Tuning an antibody Fv against a Rhodoferax DNA polymerase subunit

The target is DNA polymerase subunit beta from Rhodoferax sp., possibly just one domain of it: MHTSLVSQLPDISALCEKYGAAHLELFGSATGAEFNPDSSDFDFLVELDTQIPGSRAKRWTELADALEQLLGRHVDLVNPCYIRNPYFLQAVNNSRTLIYDRQNTKAAG

The starting binder is an antibody Fv made of a VH and a VL chain: VH: EVQLQQSGPELVKPGASVKMSCKASGYNFNRGPMNWVKQSHGKSLEWIGRILPATGLEFYNQKFKGKATLTVDKSSRTAHMELRSLTSADSALYFCVRILYNGDNPTEYWGQGTTVTVSS VL: DILLTQSPAILSVSPGERVSFSCRASQSVLKVLHWYQQRTNGSPRLVIKYASTLDSGIPSRFSGSGSGTDFTLSINSVESEDIADYYCQQVLSYPYTFGGGTKLEIK

Predicted structure:
């Protein structure tokens, strides 16, 4: 995980609380040596809290936008429940790193 | 060119409030946090808190909760800090600090500082 | 809160000498520590970010090292323009905290 991302974990957690995310994980190139600082996006697995009333689609979009403004890079959010391709799922599982969990307010590095 | 222009010096009486400004230019105002820092006696530095301009989301150092209030005005690209119930301990130099993240290479910009003098 | 202790309070050196500034954290801050320079009547200026990365526009005579709790800022050949106060800051966890500073003087 990038050192600058580690320093932003408190703010990422605050955004997750604001938009009602239950779980957030980083995956893909931002988790390791393949990160290209000039062009790499941040990819996150997101599970939104289903007990919060209102539009989950709006919360999803707003969380993505807020993360982009904070991190200064394009952000892709992926719902792990909708991953169907087994090769993509395996690649995701090989790199996924916990960032925020509502039941555990300490972020994993 | 990124610039942060802070409002001028303030001379205020104990018990009053003061609201200072930090006008930003040369970048997308919504990107990254705006931090505020107090410098006492010309050397002691204390982090007051930060606000995320895109969302208005604030975080305060516990020491400054109830003392400082951070706000942003996106239309004027200006961040504000209000200090209330002023005492002589609040006399200091106050900086706004902008952090723009780009992967592993954050860039920081500091305002010139606003001096607050609390005198009886 | 994570306490940062800087030592010594004052470094007095001749031009061209190598100088080192120490910052010690009360608990590990990984490499998430910045170094700042503040000249008289100026704003702090970022010199070293994340323990060892030189900020843009900072002369190569500046360097940083360390991880965990012990950090060092070094100037390998001090010049008169380097006269300033130097501060470390941890940016790992809120509240962010600064060291008490080290003043660099010319003999």

The site is mostly helical. It takes in target residues between H2 and Y19, a second stretch between A66 and R73, and the aromatic pair F35 and F42. Leucines such as L15, L70 and L71 offer nonpolar surface, while S4, S7, D11 and Q69 offer polar partners. Binder residues carry a VH or VL label and are numbered sequentially along each chain, not by an antibody scheme.

All structures and outcomes here are computed, not measured, and reflect how a structure prediction model rates each variant's interface. Each design is built on the best one so far, the current lead, beginning with the starting Fv.

Design 1. What happens with Y to R at VH position 101, G to D at VH position 103 and V to L at VL position 91? Result: the design ranks far worse than the starting Fv, which stays in place. In the lead's CDR-H3, VH Y101 lies against target Q8 and L71, and the backbone of VH G103 hydrogen-bonds to target S4. VL V91 only grazes target S7. The variant cannot be placed reliably, so its contacts are unknown. Putting charges where a ring meets a leucine and where the backbone approaches the target may be costly, but no single swap can be blamed.

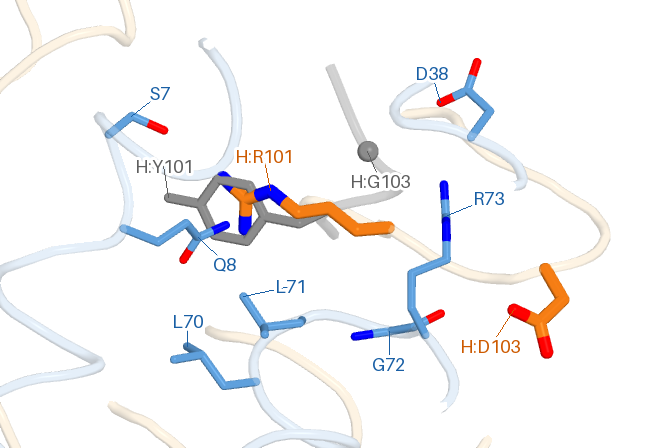
VH Y101R and G103D near target S7, Q8, L71 and R73, with old side chains in gray, new ones in orange and target residues in blue. Only one of the repeated predictions is pictured each time, with dashes for its possible hydrogen bonds; the text goes by what most predictions agree on, which may be fewer bonds.

Design 2. How does CDR-H2 respond to L to I at VH position 52 and A to G at VH position 54? Result: the modelled interface deteriorates, and both swaps are dropped. VH L52 rests on target D11 and L15, whereas isoleucine reaches only D11. VH A54 touches target Q69, whereas glycine makes no lasting contact. Moving a branch point and removing a methyl group each take away some packing, which plausibly explains the loss.

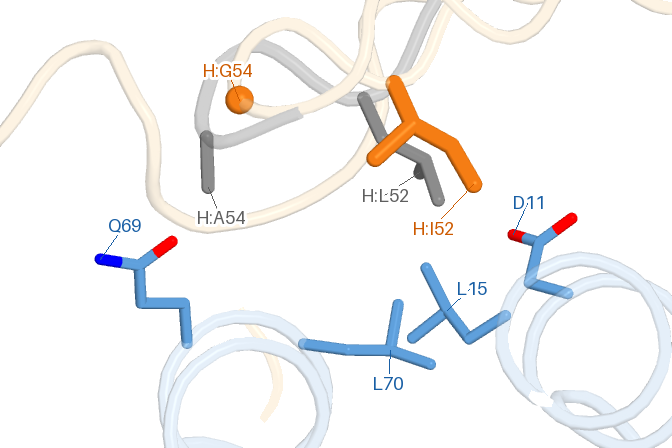
VH L52I and A54G with target D11, L15, Q69 and L70.

Design 3. What about G to I at VH position 32, paired with V to S at VL position 91? Result: the pair scores far below the current lead and is set aside. VH G32, in CDR-H1, forms a backbone-to-backbone hydrogen bond with target Q69, while VL V91 is marginal to the interface. No dependable pose emerges for the variant. A bond between backbones needs a close approach, which a bulky isoleucine could obstruct, though the VL swap may also contribute.

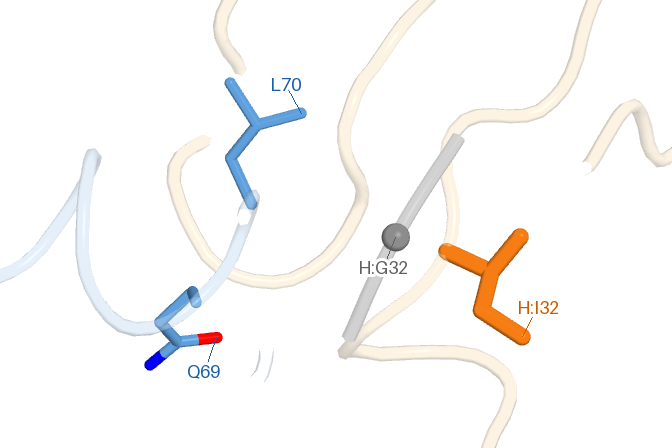
VH G32I beside target Q69 and L70.

Design 4. What follows from G to D at VH position 103 with L to Y at VL position 92? Result: the design is predicted to bind far worse, so the lead is unchanged. VL L92, in CDR-L3, only brushes target V6 and P10, and VH G103 supplies the backbone bond to target S4. The new complex is too uncertain to read. Aspartate at VH 103 also appears in design 1, which casts suspicion on it, but both times it has company.

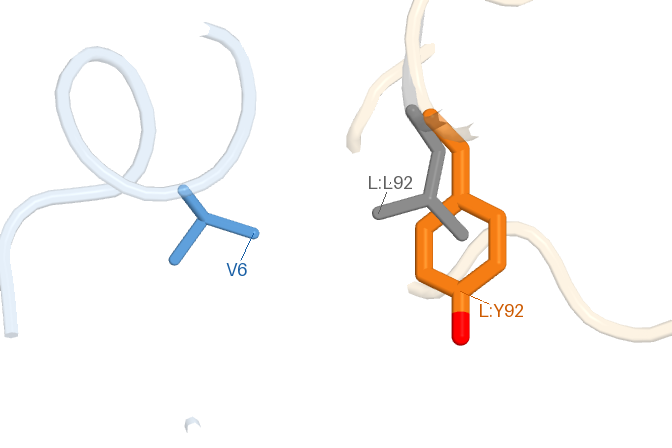
VL L92Y near target V6, overlaid on the earlier design's pose.

Design 5. How do two CDR-L3 swaps fare, V to S at VL position 91 and Y to K at VL position 94? Result: the predicted effect is strongly negative, and neither is kept. VL Y94 sets its ring against target P10 and hydrogen-bonds to target D11. Lysine could in principle pair with that aspartate, but the model finds no convincing arrangement. A flexible chain may be a poor substitute for the ring, although the serine, shared with design 3, is also a suspect.

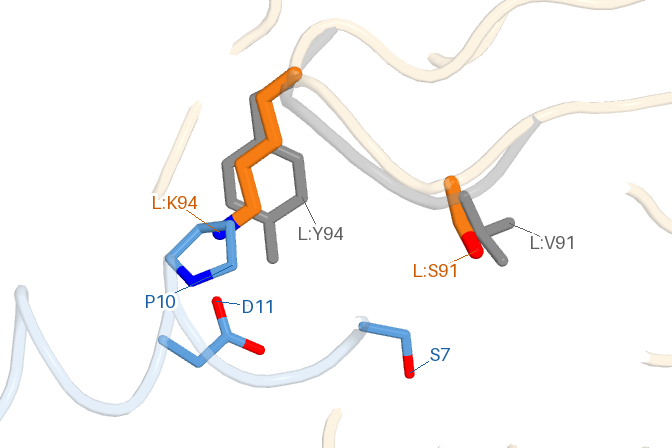
VL Y94K and V91S with target S7, P10 and D11, overlaid on the earlier design's pose.

Design 6. What comes of L to F at VH position 57, G to Y at VH position 103 and Y to R at VL position 94? Result: the trio ranks far worse and is discarded. In the lead, VH L57 lies along target A14, L15 and K18. The variant enlarges that side chain, adds a ring at the glycine bonded to target S4, and removes the tyrosine serving target P10 and D11. Any of these could disturb the fit, and without a trustworthy pose they cannot be told apart.

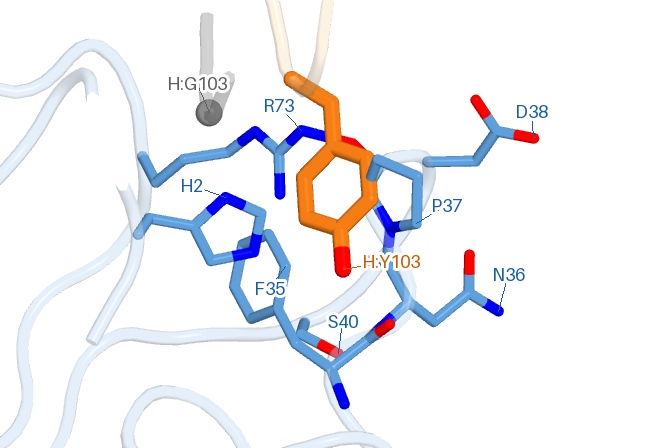
VH G103Y among target H2, F35, D38 and R73, overlaid on the earlier design's pose.

Design 7. What does T to V at VH position 55 do on its own? Result: the modelled interface improves, and this design becomes the current lead. Valine sits against target K18 and Y19 just as threonine does, and nearby VH L57 loses its contact with target L15, so added contacts do not explain the gain. Valine keeps threonine's shape but has a methyl in place of the hydroxyl, which may better suit a tyrosine ring and the hydrocarbon stem of a lysine.

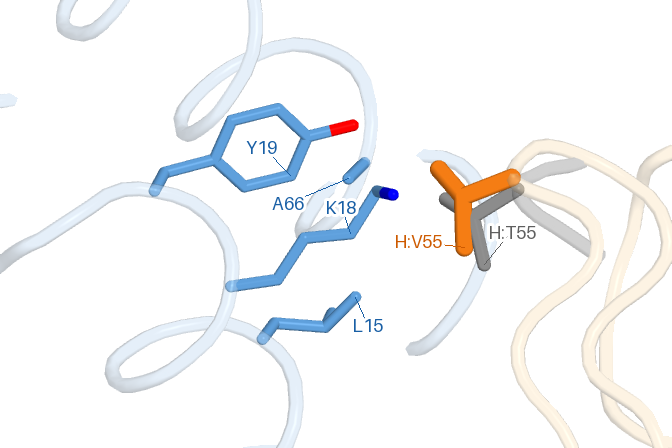
VH T55V with target L15, K18, Y19 and A66.

Design 8. Where do N to D at VH position 28 and V to Y at VH position 55 take the design? Result: it scores far below the current lead, so VH V55 stays. VH N28 makes only glancing contact with target Q69, and the variant has no reliable placement. Tyrosine may be too large for a spot by target K18 and Y19 that accepts threonine and valine, but the new negative charge cannot be ruled out.

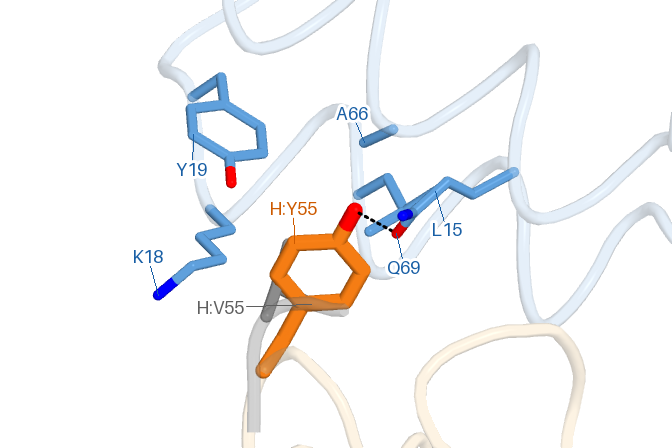
VH V55Y with target L15, K18, Y19, A66 and Q69.

Design 9. What is the effect of G to L at VH position 32, A to K at VH position 54 and Y to R at VL position 96? Result: the modelled interface deteriorates sharply, and the lead holds. VH G32 and A54 are small residues that both meet target Q69, while VL Y96 hydrogen-bonds to the backbone of target S7. Crowding around Q69 is a reasonable guess, as is the added positive charge, but the prediction is too unsure to show either.

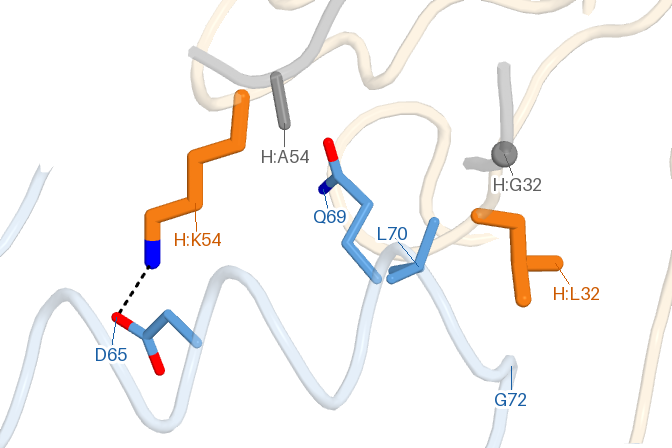
VH A54K and G32L near target D65, Q69, L70 and G72.

Design 10. How about R to P at VH position 50 with Y to H at VH position 101? Result: this design is predicted to bind far worse and goes no further. VH R50 forms a salt bridge with target D11, which proline cannot do, and proline also constrains the backbone. Histidine offers a smaller, more polar ring than the tyrosine lying against target Q8 and L71. Both are plausible costs, though there is no firm pose to check them against.

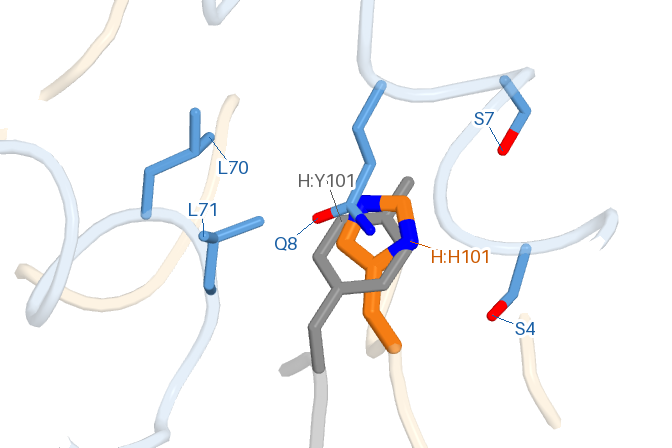
VH Y101H with target S4, S7, Q8, L70 and L71.

Design 11. What happens with three VH swaps, N to T at position 30, I to T at position 99 and D to L at position 104? Result: the design ranks better, and all three pass into the current lead. VH D104 touches only target H2, whereas leucine reaches H2, S4, F35 and F42 and adds a backbone hydrogen bond to S4. VH T30 hydrogen-bonds to target Q69, where asparagine simply rests against it. VH 99 has no steady contact either way. Elsewhere, VH V55 picks up target L15 and VH F59 picks up target A14, while VH R50 loses its packing against target D11 but keeps the salt bridge. A leucine settling against phenylalanines is the most appealing explanation, although no design isolates it.

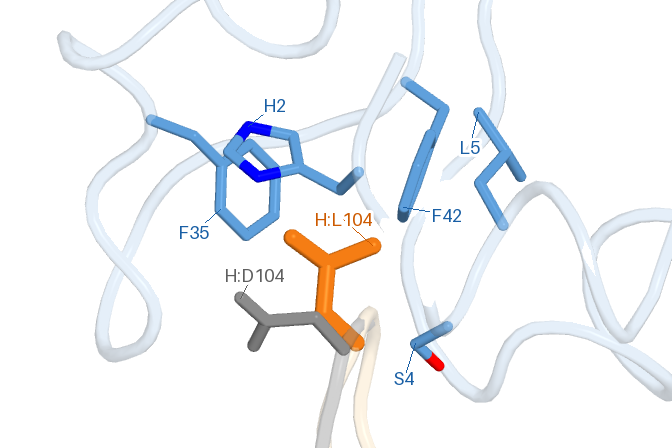
VH D104L with target H2, S4, L5, F35 and F42.

Design 12. What do L to I at VH position 57 and L to E at VL position 30 bring? Result: the design ranks about level with the current lead, which is retained. At VH 57, both isomers contact target A14, L15 and K18. At VL 30, in CDR-L1, both residues merely skim target V6. The unchanged contacts fit the outcome, and the glutamate probably stays exposed to solvent at the rim.

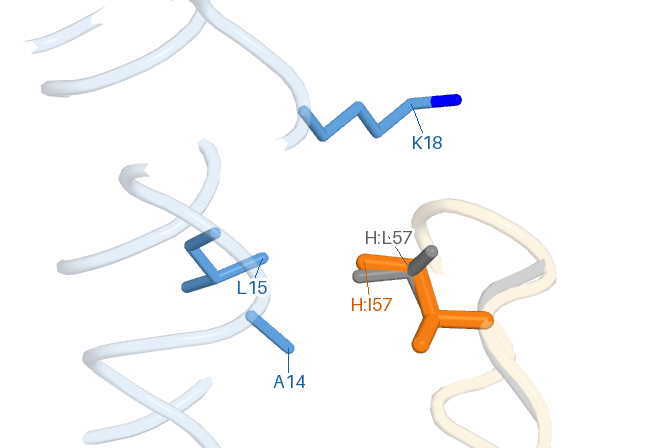
VH L57I along target A14, L15 and K18.

Design 13. How does the Fv take P to A at VH position 33 and P to L at VH position 53? Result: the predicted effect is positive, making this the current lead. VH P33 lightly touches target D11 and L70, VH P53 has no steady contact, and neither replacement engages the target. The changes appear elsewhere: VH F59 gains target D11 and VH Y101 gains target L70, while VH V55 loses target L15, K18 and Y19. Removing the prolines may let CDR-H1 and CDR-H2 settle differently, but this mix of gains and losses does not itself explain the improvement.

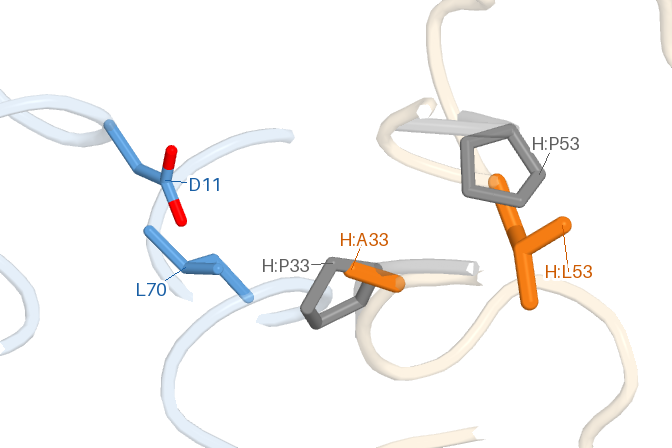
VH P33A and P53L with target D11 and L70.

Design 14. What does G to A at VH position 32 do on its own? Result: the design ranks far worse, and glycine stays. The lead holds the backbone-to-backbone bond between VH G32 and target Q69, and with a single added methyl the model can no longer place the binder with confidence. The position probably lacks room for a side chain or needs a backbone shape that favors glycine. Either reading also fits isoleucine in design 3 and leucine in design 9.

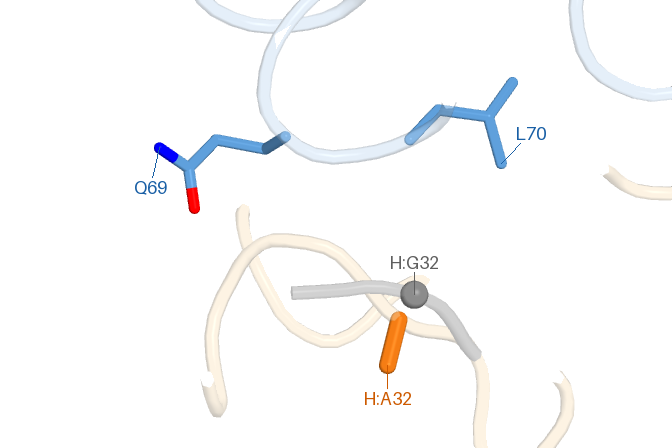
VH G32A beside target Q69 and L70, overlaid on the earlier design's pose.

Design 15. What comes of R to K at VH position 31, R to Y at VH position 50 and Y to H at VL position 50? Result: the combination scores far below the current lead and is not adopted. In the lead, VH R31 leans on target G72 and VH R50 pairs with target D11. VL Y50, in CDR-L2, covers target T3, S4 and S7 and hydrogen-bonds to both serines. The variant's pose is unresolved. Losing the salt bridge, as in design 10, is one likely cost, and the shorter histidine may not reach the serines.

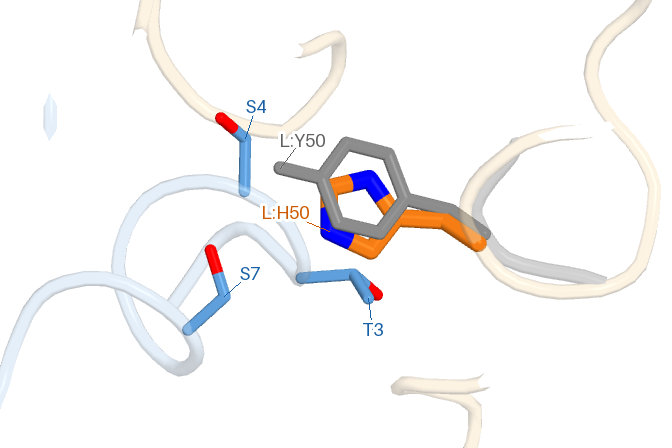
VL Y50H with target T3, S4 and S7, overlaid on the earlier design's pose.

The best overall is design 13, which ranks far better than the start and has a confidently predicted interface. It carries VH N30T, P33A, P53L, T55V, I99T and D104L, with VL unchanged.

Its sequence is: VH: EVQLQQSGPELVKPGASVKMSCKASGYNFTRGAMNWVKQSHGKSLEWIGRILLAVGLEFYNQKFKGKATLTVDKSSRTAHMELRSLTSADSALYFCVRTLYNGLNPTEYWGQGTTVTVSS VL: DILLTQSPAILSVSPGERVSFSCRASQSVLKVLHWYQQRTNGSPRLVIKYASTLDSGIPSRFSGSGSGTDFTLSINSVESEDIADYYCQQVLSYPYTFGGGTKLEIK

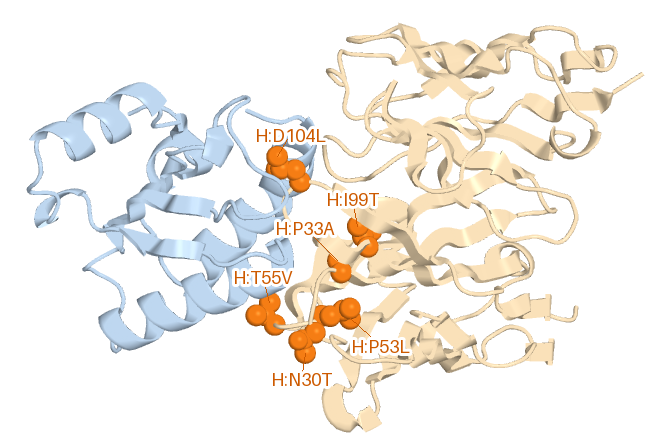
The final complex, with the target in pale blue, the binder in pale orange and side chains that differ from the start as orange spheres.

So what does this target want? The predictions favor a close backbone approach to its Q69 to R73 stretch. Glycine at VH 32, bonded to target Q69, is the clearest requirement, with VH T30 and a small VH A54 meeting the same residue. In the final model, VH Y101 covers target L70 and L71, VH N102 hydrogen-bonds to target R73, and the backbone of VH G103 now bonds to that of target L71.

They also favor moderately sized nonpolar side chains: leucine at VH 104 against target F35 and F42, leucine at VH 52 against target L15, and leucine or isoleucine at VH 57. Valine is preferred to threonine at VH 55, though its contacts do not persist in the final model. The polar anchors are VH R50 and VL Y94 on target D11, and VL Y50 on target S4 and S7.

The predictions argue against adding a side chain at VH 32. Less certainly, because those swaps come in groups, they also argue against charge or bulk at VH 103, a large ring at VH 55, and giving up the salt bridge or the interface tyrosines.